The target is a PAS/PAC sensor hybrid histidine kinase from Caballeronia.

Target sequence: MVRVLVVDDEPAIADSLSIILKDAGYEVASAADGRSALAMATEWRPDIILSDLTMPRMGGEELLRRLKRTHALAHVPMIAMSALAPRAGLGFAGFLQKPFSILAMLKLIKKTAS

Starting antibody Fv, with heavy (HC) and light (LC) chains each numbered sequentially: VH: EVQLVESGGGLVKPGGSLKLSCTASGFTFSNYDMSWVRQTPEKRLEWVAFINYKLGNKYYPDTVKGRFTISRDNAENTLYLQMSSLKSEDTAIYYCARHKALSFKYWGLGTTLTVSS VL: DIQMTQSPSSLSASLGGRVTITCKASQDIYDKLAWYQHKPGKGPRLLIHYASKLLPGIPSRFSGSGSGRDYSFSISNLEPEDVATYYCLQEEGPYSFGAGTKLELK

Every structure and binding effect here is a computed prediction, not an experimental finding.

Suppose we introduce HC p.Leu102Phe/LC p.Asp28Glu, where Leu102 rests against target Thr42 and Thr70, and Asp28 grazes target Arg35. What happens to binding? It is predicted to fall sharply, with no reliable bound arrangement. The phenyl ring may be too bulky beside the threonines, but either mutation could be responsible. The starting design remains the baseline.

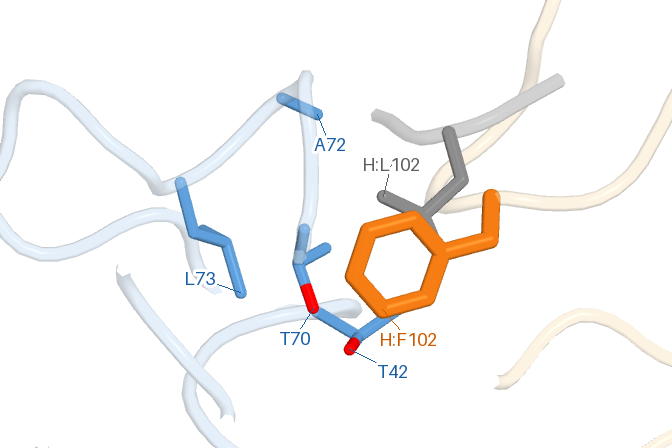
HC p.Leu102Phe near target Thr42, Thr70, Ala72 and Leu73, with the old side chain gray, the new one orange and the target's residues blue. Throughout, dashed lines are the polar contacts of just the one model drawn; only those that persist from model to model count as bonds in the text.

Is HC p.Tyr59Phe/LC p.Tyr30Lys an upgrade? Tyr59 lies against target His71, while Tyr30 contacts target Arg35 and Arg66, hydrogen-bonding to the latter. No, it is a large predicted downgrade, and the mutant cannot be placed with confidence. Lysine between two arginines would plausibly be repelled, though the lost Tyr59 hydroxyl may also matter.

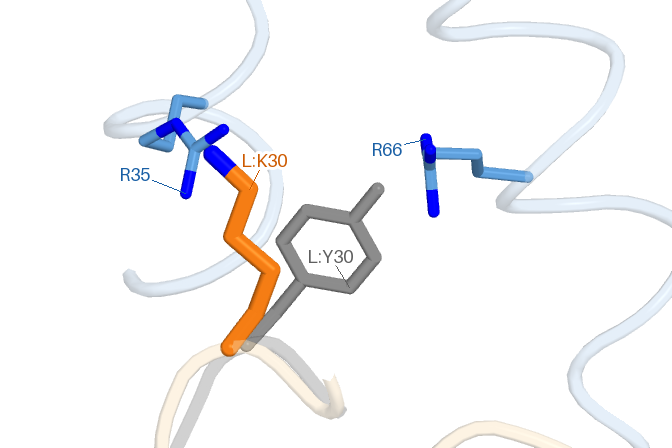
LC p.Tyr30Lys, overlaid on the baseline's pose, with target Arg35 and Arg66.

Does HC p.Asn52Leu/LC p.Pro94Asp leave binding better or worse? Asn52 touches target His75, and Pro94 only brushes target His71. Better, by prediction. Leu52 covers target Ala72 as well as His75, and Asp94 hydrogen-bonds to His71, although LC Tyr30 slips off target Arg35. Added nonpolar contact and a polar partner for histidine could both help. This pair becomes the baseline.

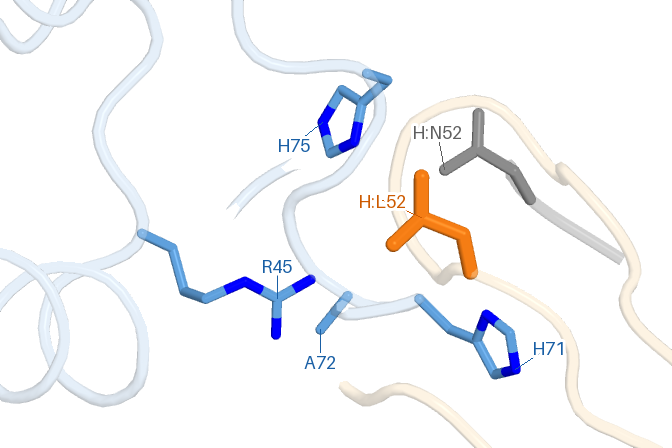
HC p.Asn52Leu with target Arg45, His71, Ala72 and His75.

HC Tyr53 makes only glancing contact with target Arg45. Which binds more tightly, HC p.Tyr53Ala or the baseline? Neither; the predictions look equivalent. Alanine has no lasting target contact, so the ring probably contributes little in this design. Tyrosine stays.

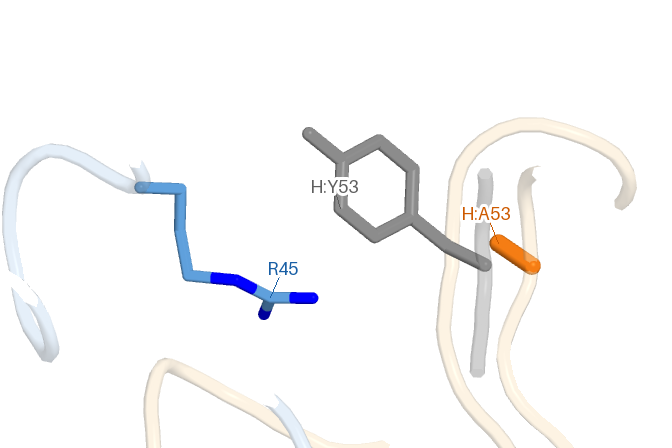
HC p.Tyr53Ala with target Arg45.

LC Glu92 forms salt bridges with target Arg66 and Arg69 and lies against the latter. If we swap in LC p.Glu92Asp, does the binder hold on any differently? Yes, it is predicted to hold on better. Aspartate keeps both bridges and adds a backbone hydrogen bond with Arg69. Nearby, LC Asp28 pairs with target Arg35, and LC Tyr30 trades its Arg66 hydrogen bond for contact with target Arg35 and Leu38. The same charge on a shorter side chain may let the light chain settle closer. Asp92 joins the baseline.

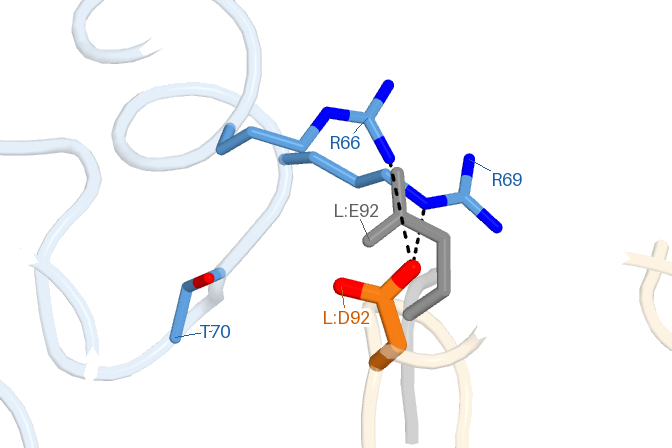
LC p.Glu92Asp with target Arg66, Arg69 and Thr70.

How would HC p.Ser103Ala change engagement, given that Ser103 has no persistent contact with the target? Predicted engagement is essentially unchanged. Alanine makes no steady contact either, and LC Tyr30 leaves target Leu38 at no evident cost. The hydroxyl seems dispensable, but we keep the baseline.

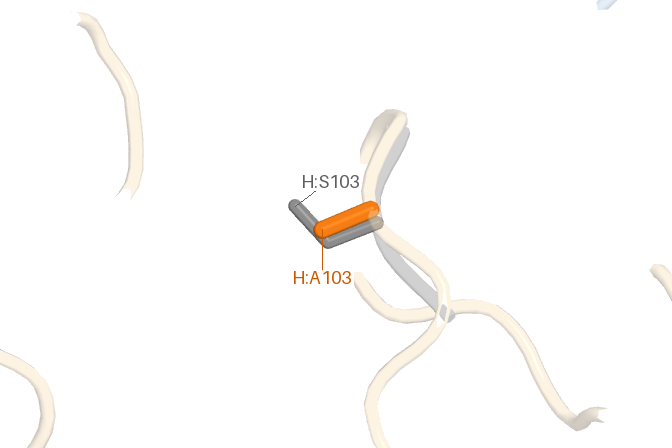
HC p.Ser103Ala, with no target residue near enough to draw.

Suppose we introduce HC p.Ala101Gly, where alanine skims target Thr42, Glu43 and Arg45. What does binding do? In the prediction, it stays put. Glycine still brushes Thr42 and Arg45, suggesting that the methyl group adds little. The baseline stands.

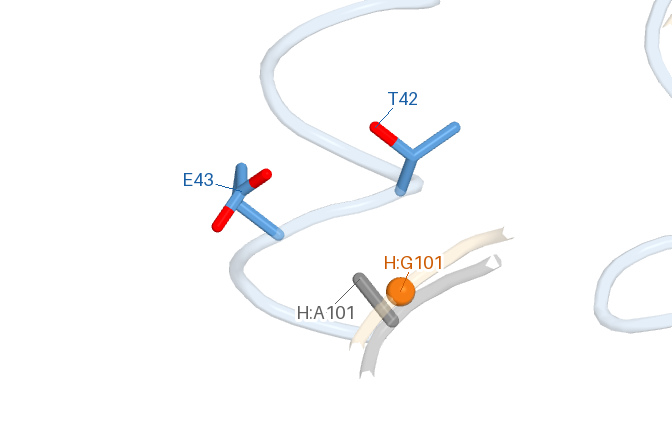
HC p.Ala101Gly with target Thr42 and Glu43.

Is HC p.Phe50Tyr an upgrade, with Phe50 seated against target His71 and Ala72? No, more of a predicted sidegrade. Tyrosine keeps both contacts, while LC Tyr30 loses target Leu38. The ring probably does the work, since the hydroxyl finds no new bond to the target. Phenylalanine stays.

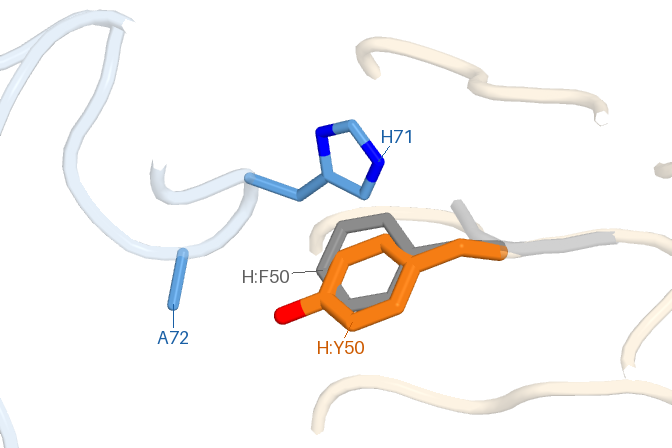
HC p.Phe50Tyr with target His71 and Ala72.

LC Lys32 lies along target Leu38 and hydrogen-bonds to target Thr70. Does LC p.Lys32Gly leave binding better or worse? Worse, by prediction. Glycine makes no stable contact, LC Asp28 loses its bridge to target Arg35, and LC Tyr30 loses Arg35 and Leu38. New contacts, HC Leu102 with Thr70 and LC Asp31 with Arg35, apparently do not compensate. A side chain here may help position the surrounding loop, so the mutation is dropped.

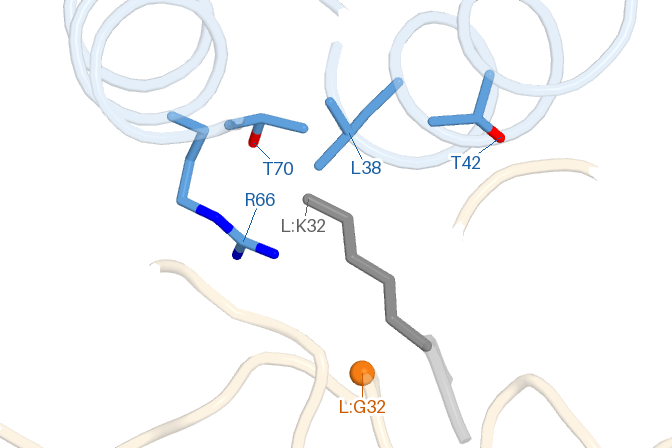
LC p.Lys32Gly with target Leu38, Thr42, Arg66 and Thr70.

Now compare LC p.Lys32Asp, which replaces the same lysine at target Leu38 and Thr70, with the baseline: which binds more tightly? The baseline, by a wide predicted margin, and no convincing complex emerges for the mutant. A short carboxylate may sit poorly beside leucine and crowd the neighboring acids, LC Asp31 and Asp92. An arginine-rich target evidently need not welcome an acid everywhere.

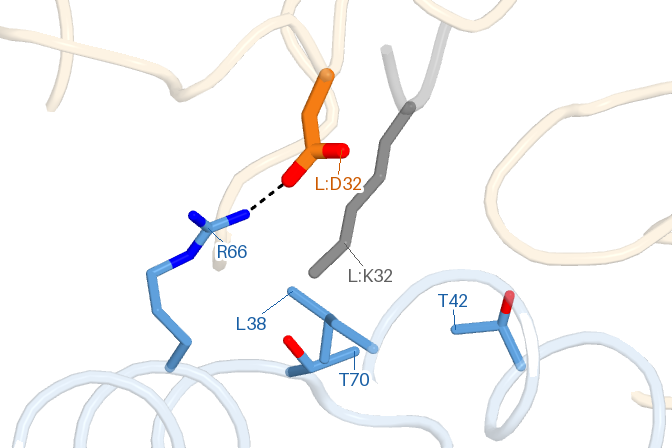
LC p.Lys32Asp with target Leu38, Thr42, Arg66 and Thr70.

If we swap in HC p.Ala101Gly/LC p.Lys32Gln, does the hold change? Again, Ala101 skims target Thr42, Glu43 and Arg45, and Lys32 engages target Leu38 and Thr70. Yes, the predicted hold improves. Gly101 only brushes Thr42 and Glu43, and Gln32 only brushes Leu38 and Thr70. Elsewhere, HC Tyr53 settles against Arg45 and LC Asp31 bridges to target Arg35, while LC Tyr30 leaves Leu38.

Gly101 alone made little difference, which points to glutamine or to the combination. Glutamine may remove a positive charge near target Arg66 while keeping some of the reach that glycine and aspartate lack. Both mutations enter the baseline.

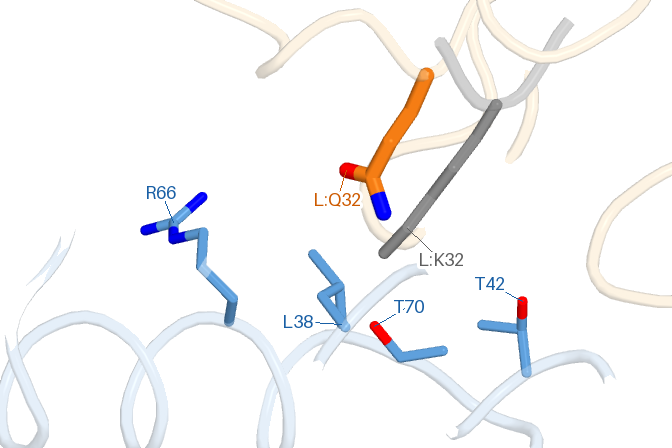
LC p.Lys32Gln with target Leu38, Thr42, Arg66 and Thr70.

How would HC p.Gly101His/LC p.Asp94Ser change engagement? Gly101 lightly meets target Thr42 and Glu43, and Asp94 hydrogen-bonds to target His71. Predicted engagement weakens greatly. His101 presses against both of its neighbors and hydrogen-bonds to the Thr42 backbone, but Ser94 merely grazes His71. HC Tyr53 also leaves target Arg45, and HC Lys100 loses a salt bridge to Glu43. Bulk at 101 may displace better interactions, or the lost bond at 94 may be the cost. We discard the pair.

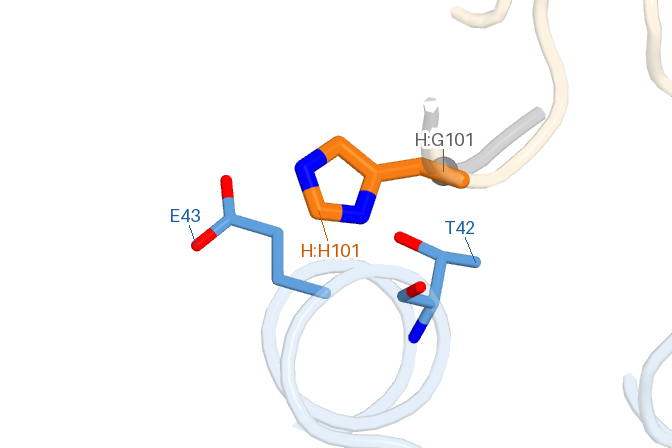
HC p.Gly101His with target Thr42 and Glu43.

Suppose we introduce HC p.Gly101Asn/LC p.Tyr30His. Gly101 skims target Thr42 and Glu43, while Tyr30 now spans target Arg35, Met58 and Arg66 and hydrogen-bonds to target Glu62. What happens to binding? It is predicted to drop steeply. Asn101 contacts and hydrogen-bonds to Glu43, but His30 retains only Arg66, and HC Tyr53 again leaves target Arg45. The smaller ring probably cannot cover tyrosine's patch, though asparagine may share the blame. The baseline holds.

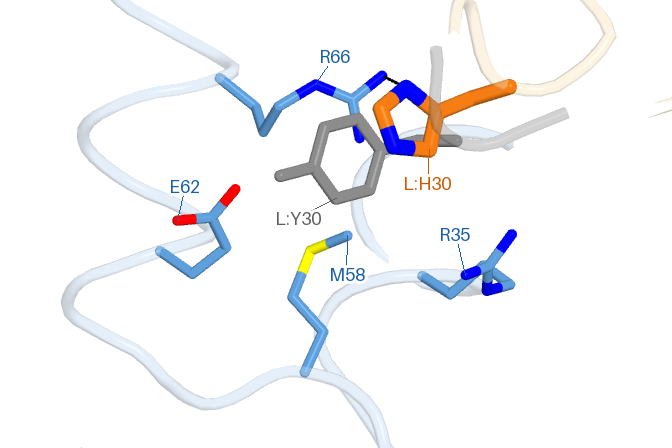
LC p.Tyr30His with target Arg35, Met58, Glu62 and Arg66.

Is HC p.Phe50Tyr an upgrade on the present baseline, where Phe50 still meets target His71 and Ala72? No, it is once more a predicted sidegrade. The contacts are the same, supporting the idea that either aromatic ring serves. We keep phenylalanine.

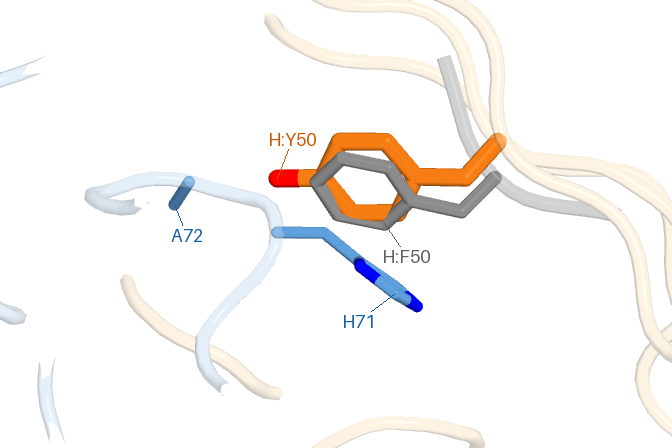
HC p.Phe50Tyr in this background, with target His71 and Ala72.

Does HC p.Leu52Asn/p.Leu102Lys leave binding better or worse? Leu52 covers target Ala72 and His75, and Leu102 rests on target Thr42. Much worse, by prediction. Asn52 hydrogen-bonds to the backbone of target His71 and Ala72, and Lys102 shifts to target Thr70. HC Lys54 and Asn57 gain hydrogen bonds to the target's Arg45 backbone and His75, respectively, but LC Tyr30 loses target Met58 and Glu62. The extra polar bonds may not repay the cost of shedding water and losing two leucines, whose separate roles we cannot resolve. Both leucines stay.

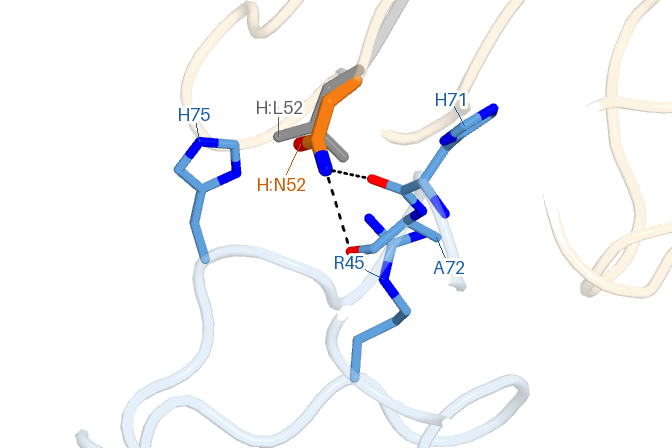
HC p.Leu52Asn with target Arg45, His71, Ala72 and His75.

LC Gly93 just brushes target Arg69 and His71. Which binds more tightly, LC p.Gly93Leu or the baseline? The baseline is predicted to be far tighter, and the mutant finds no dependable placement. With no contacts to inspect, we can only infer that leucine lacks room or distorts the loop presenting LC Asp92 and Asp94.

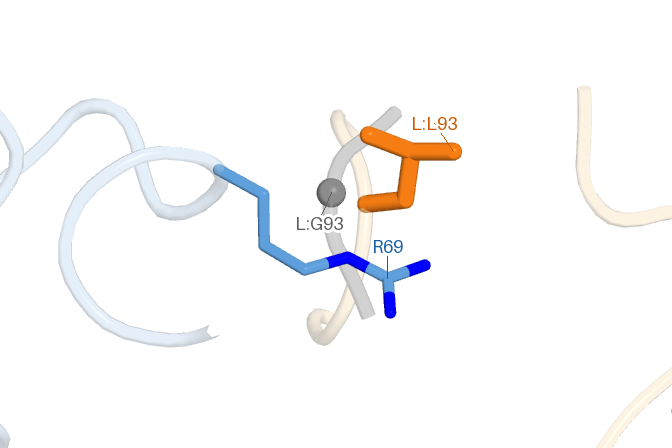
LC p.Gly93Leu with target Arg69.

The best design overall therefore carries HC p.Asn52Leu/p.Ala101Gly and LC p.Lys32Gln/p.Glu92Asp/p.Pro94Asp. It is predicted to bind far better than the starting design, with moderate confidence in the modelled interface.

Final sequence: VH: EVQLVESGGGLVKPGGSLKLSCTASGFTFSNYDMSWVRQTPEKRLEWVAFILYKLGNKYYPDTVKGRFTISRDNAENTLYLQMSSLKSEDTAIYYCARHKGLSFKYWGLGTTLTVSS VL: DIQMTQSPSSLSASLGGRVTITCKASQDIYDQLAWYQHKPGKGPRLLIHYASKLLPGIPSRFSGSGSGRDYSFSISNLEPEDVATYYCLQEDGDYSFGAGTKLELK

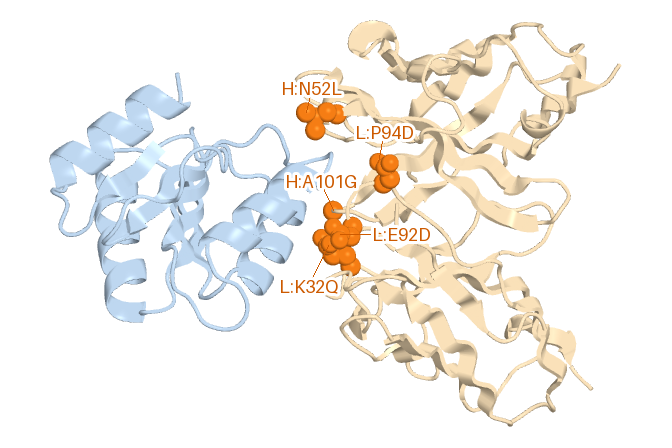
The final complex, with the target pale blue, the binder pale orange and side chains that differ from the start as orange spheres.

So what does this target want? The predictions favor acids placed to meet its arginines: LC Asp92 at Arg66 and Arg69, where aspartate outperforms glutamate, LC Asp31 at Arg35, and HC Asp33 at Arg45. HC Lys100 and Lys54 answer the target's Glu43 and Asp47.

Around target His71, Ala72 and His75, the favored design offers aromatic and nonpolar side chains, HC Trp47, Phe50, Leu52, Leu55 and Tyr59, with LC Asp94 as a hydrogen-bond partner. HC Leu102 covers target Thr42, LC Tyr50 covers target Ala39, and LC Tyr30 spans the patch from target Arg35 to Arg66. Neutral glutamine appears to suit LC 32, and HC 101 does well when small.

The predictions most clearly disfavor glycine or aspartate at LC 32 and leucine at LC 93. They also caution against replacing LC Tyr30 or HC Leu102, or putting anything larger than alanine at HC 101, although that evidence comes only from paired mutations. Throughout, a new hydrogen bond is worth judging against the contacts lost along with it.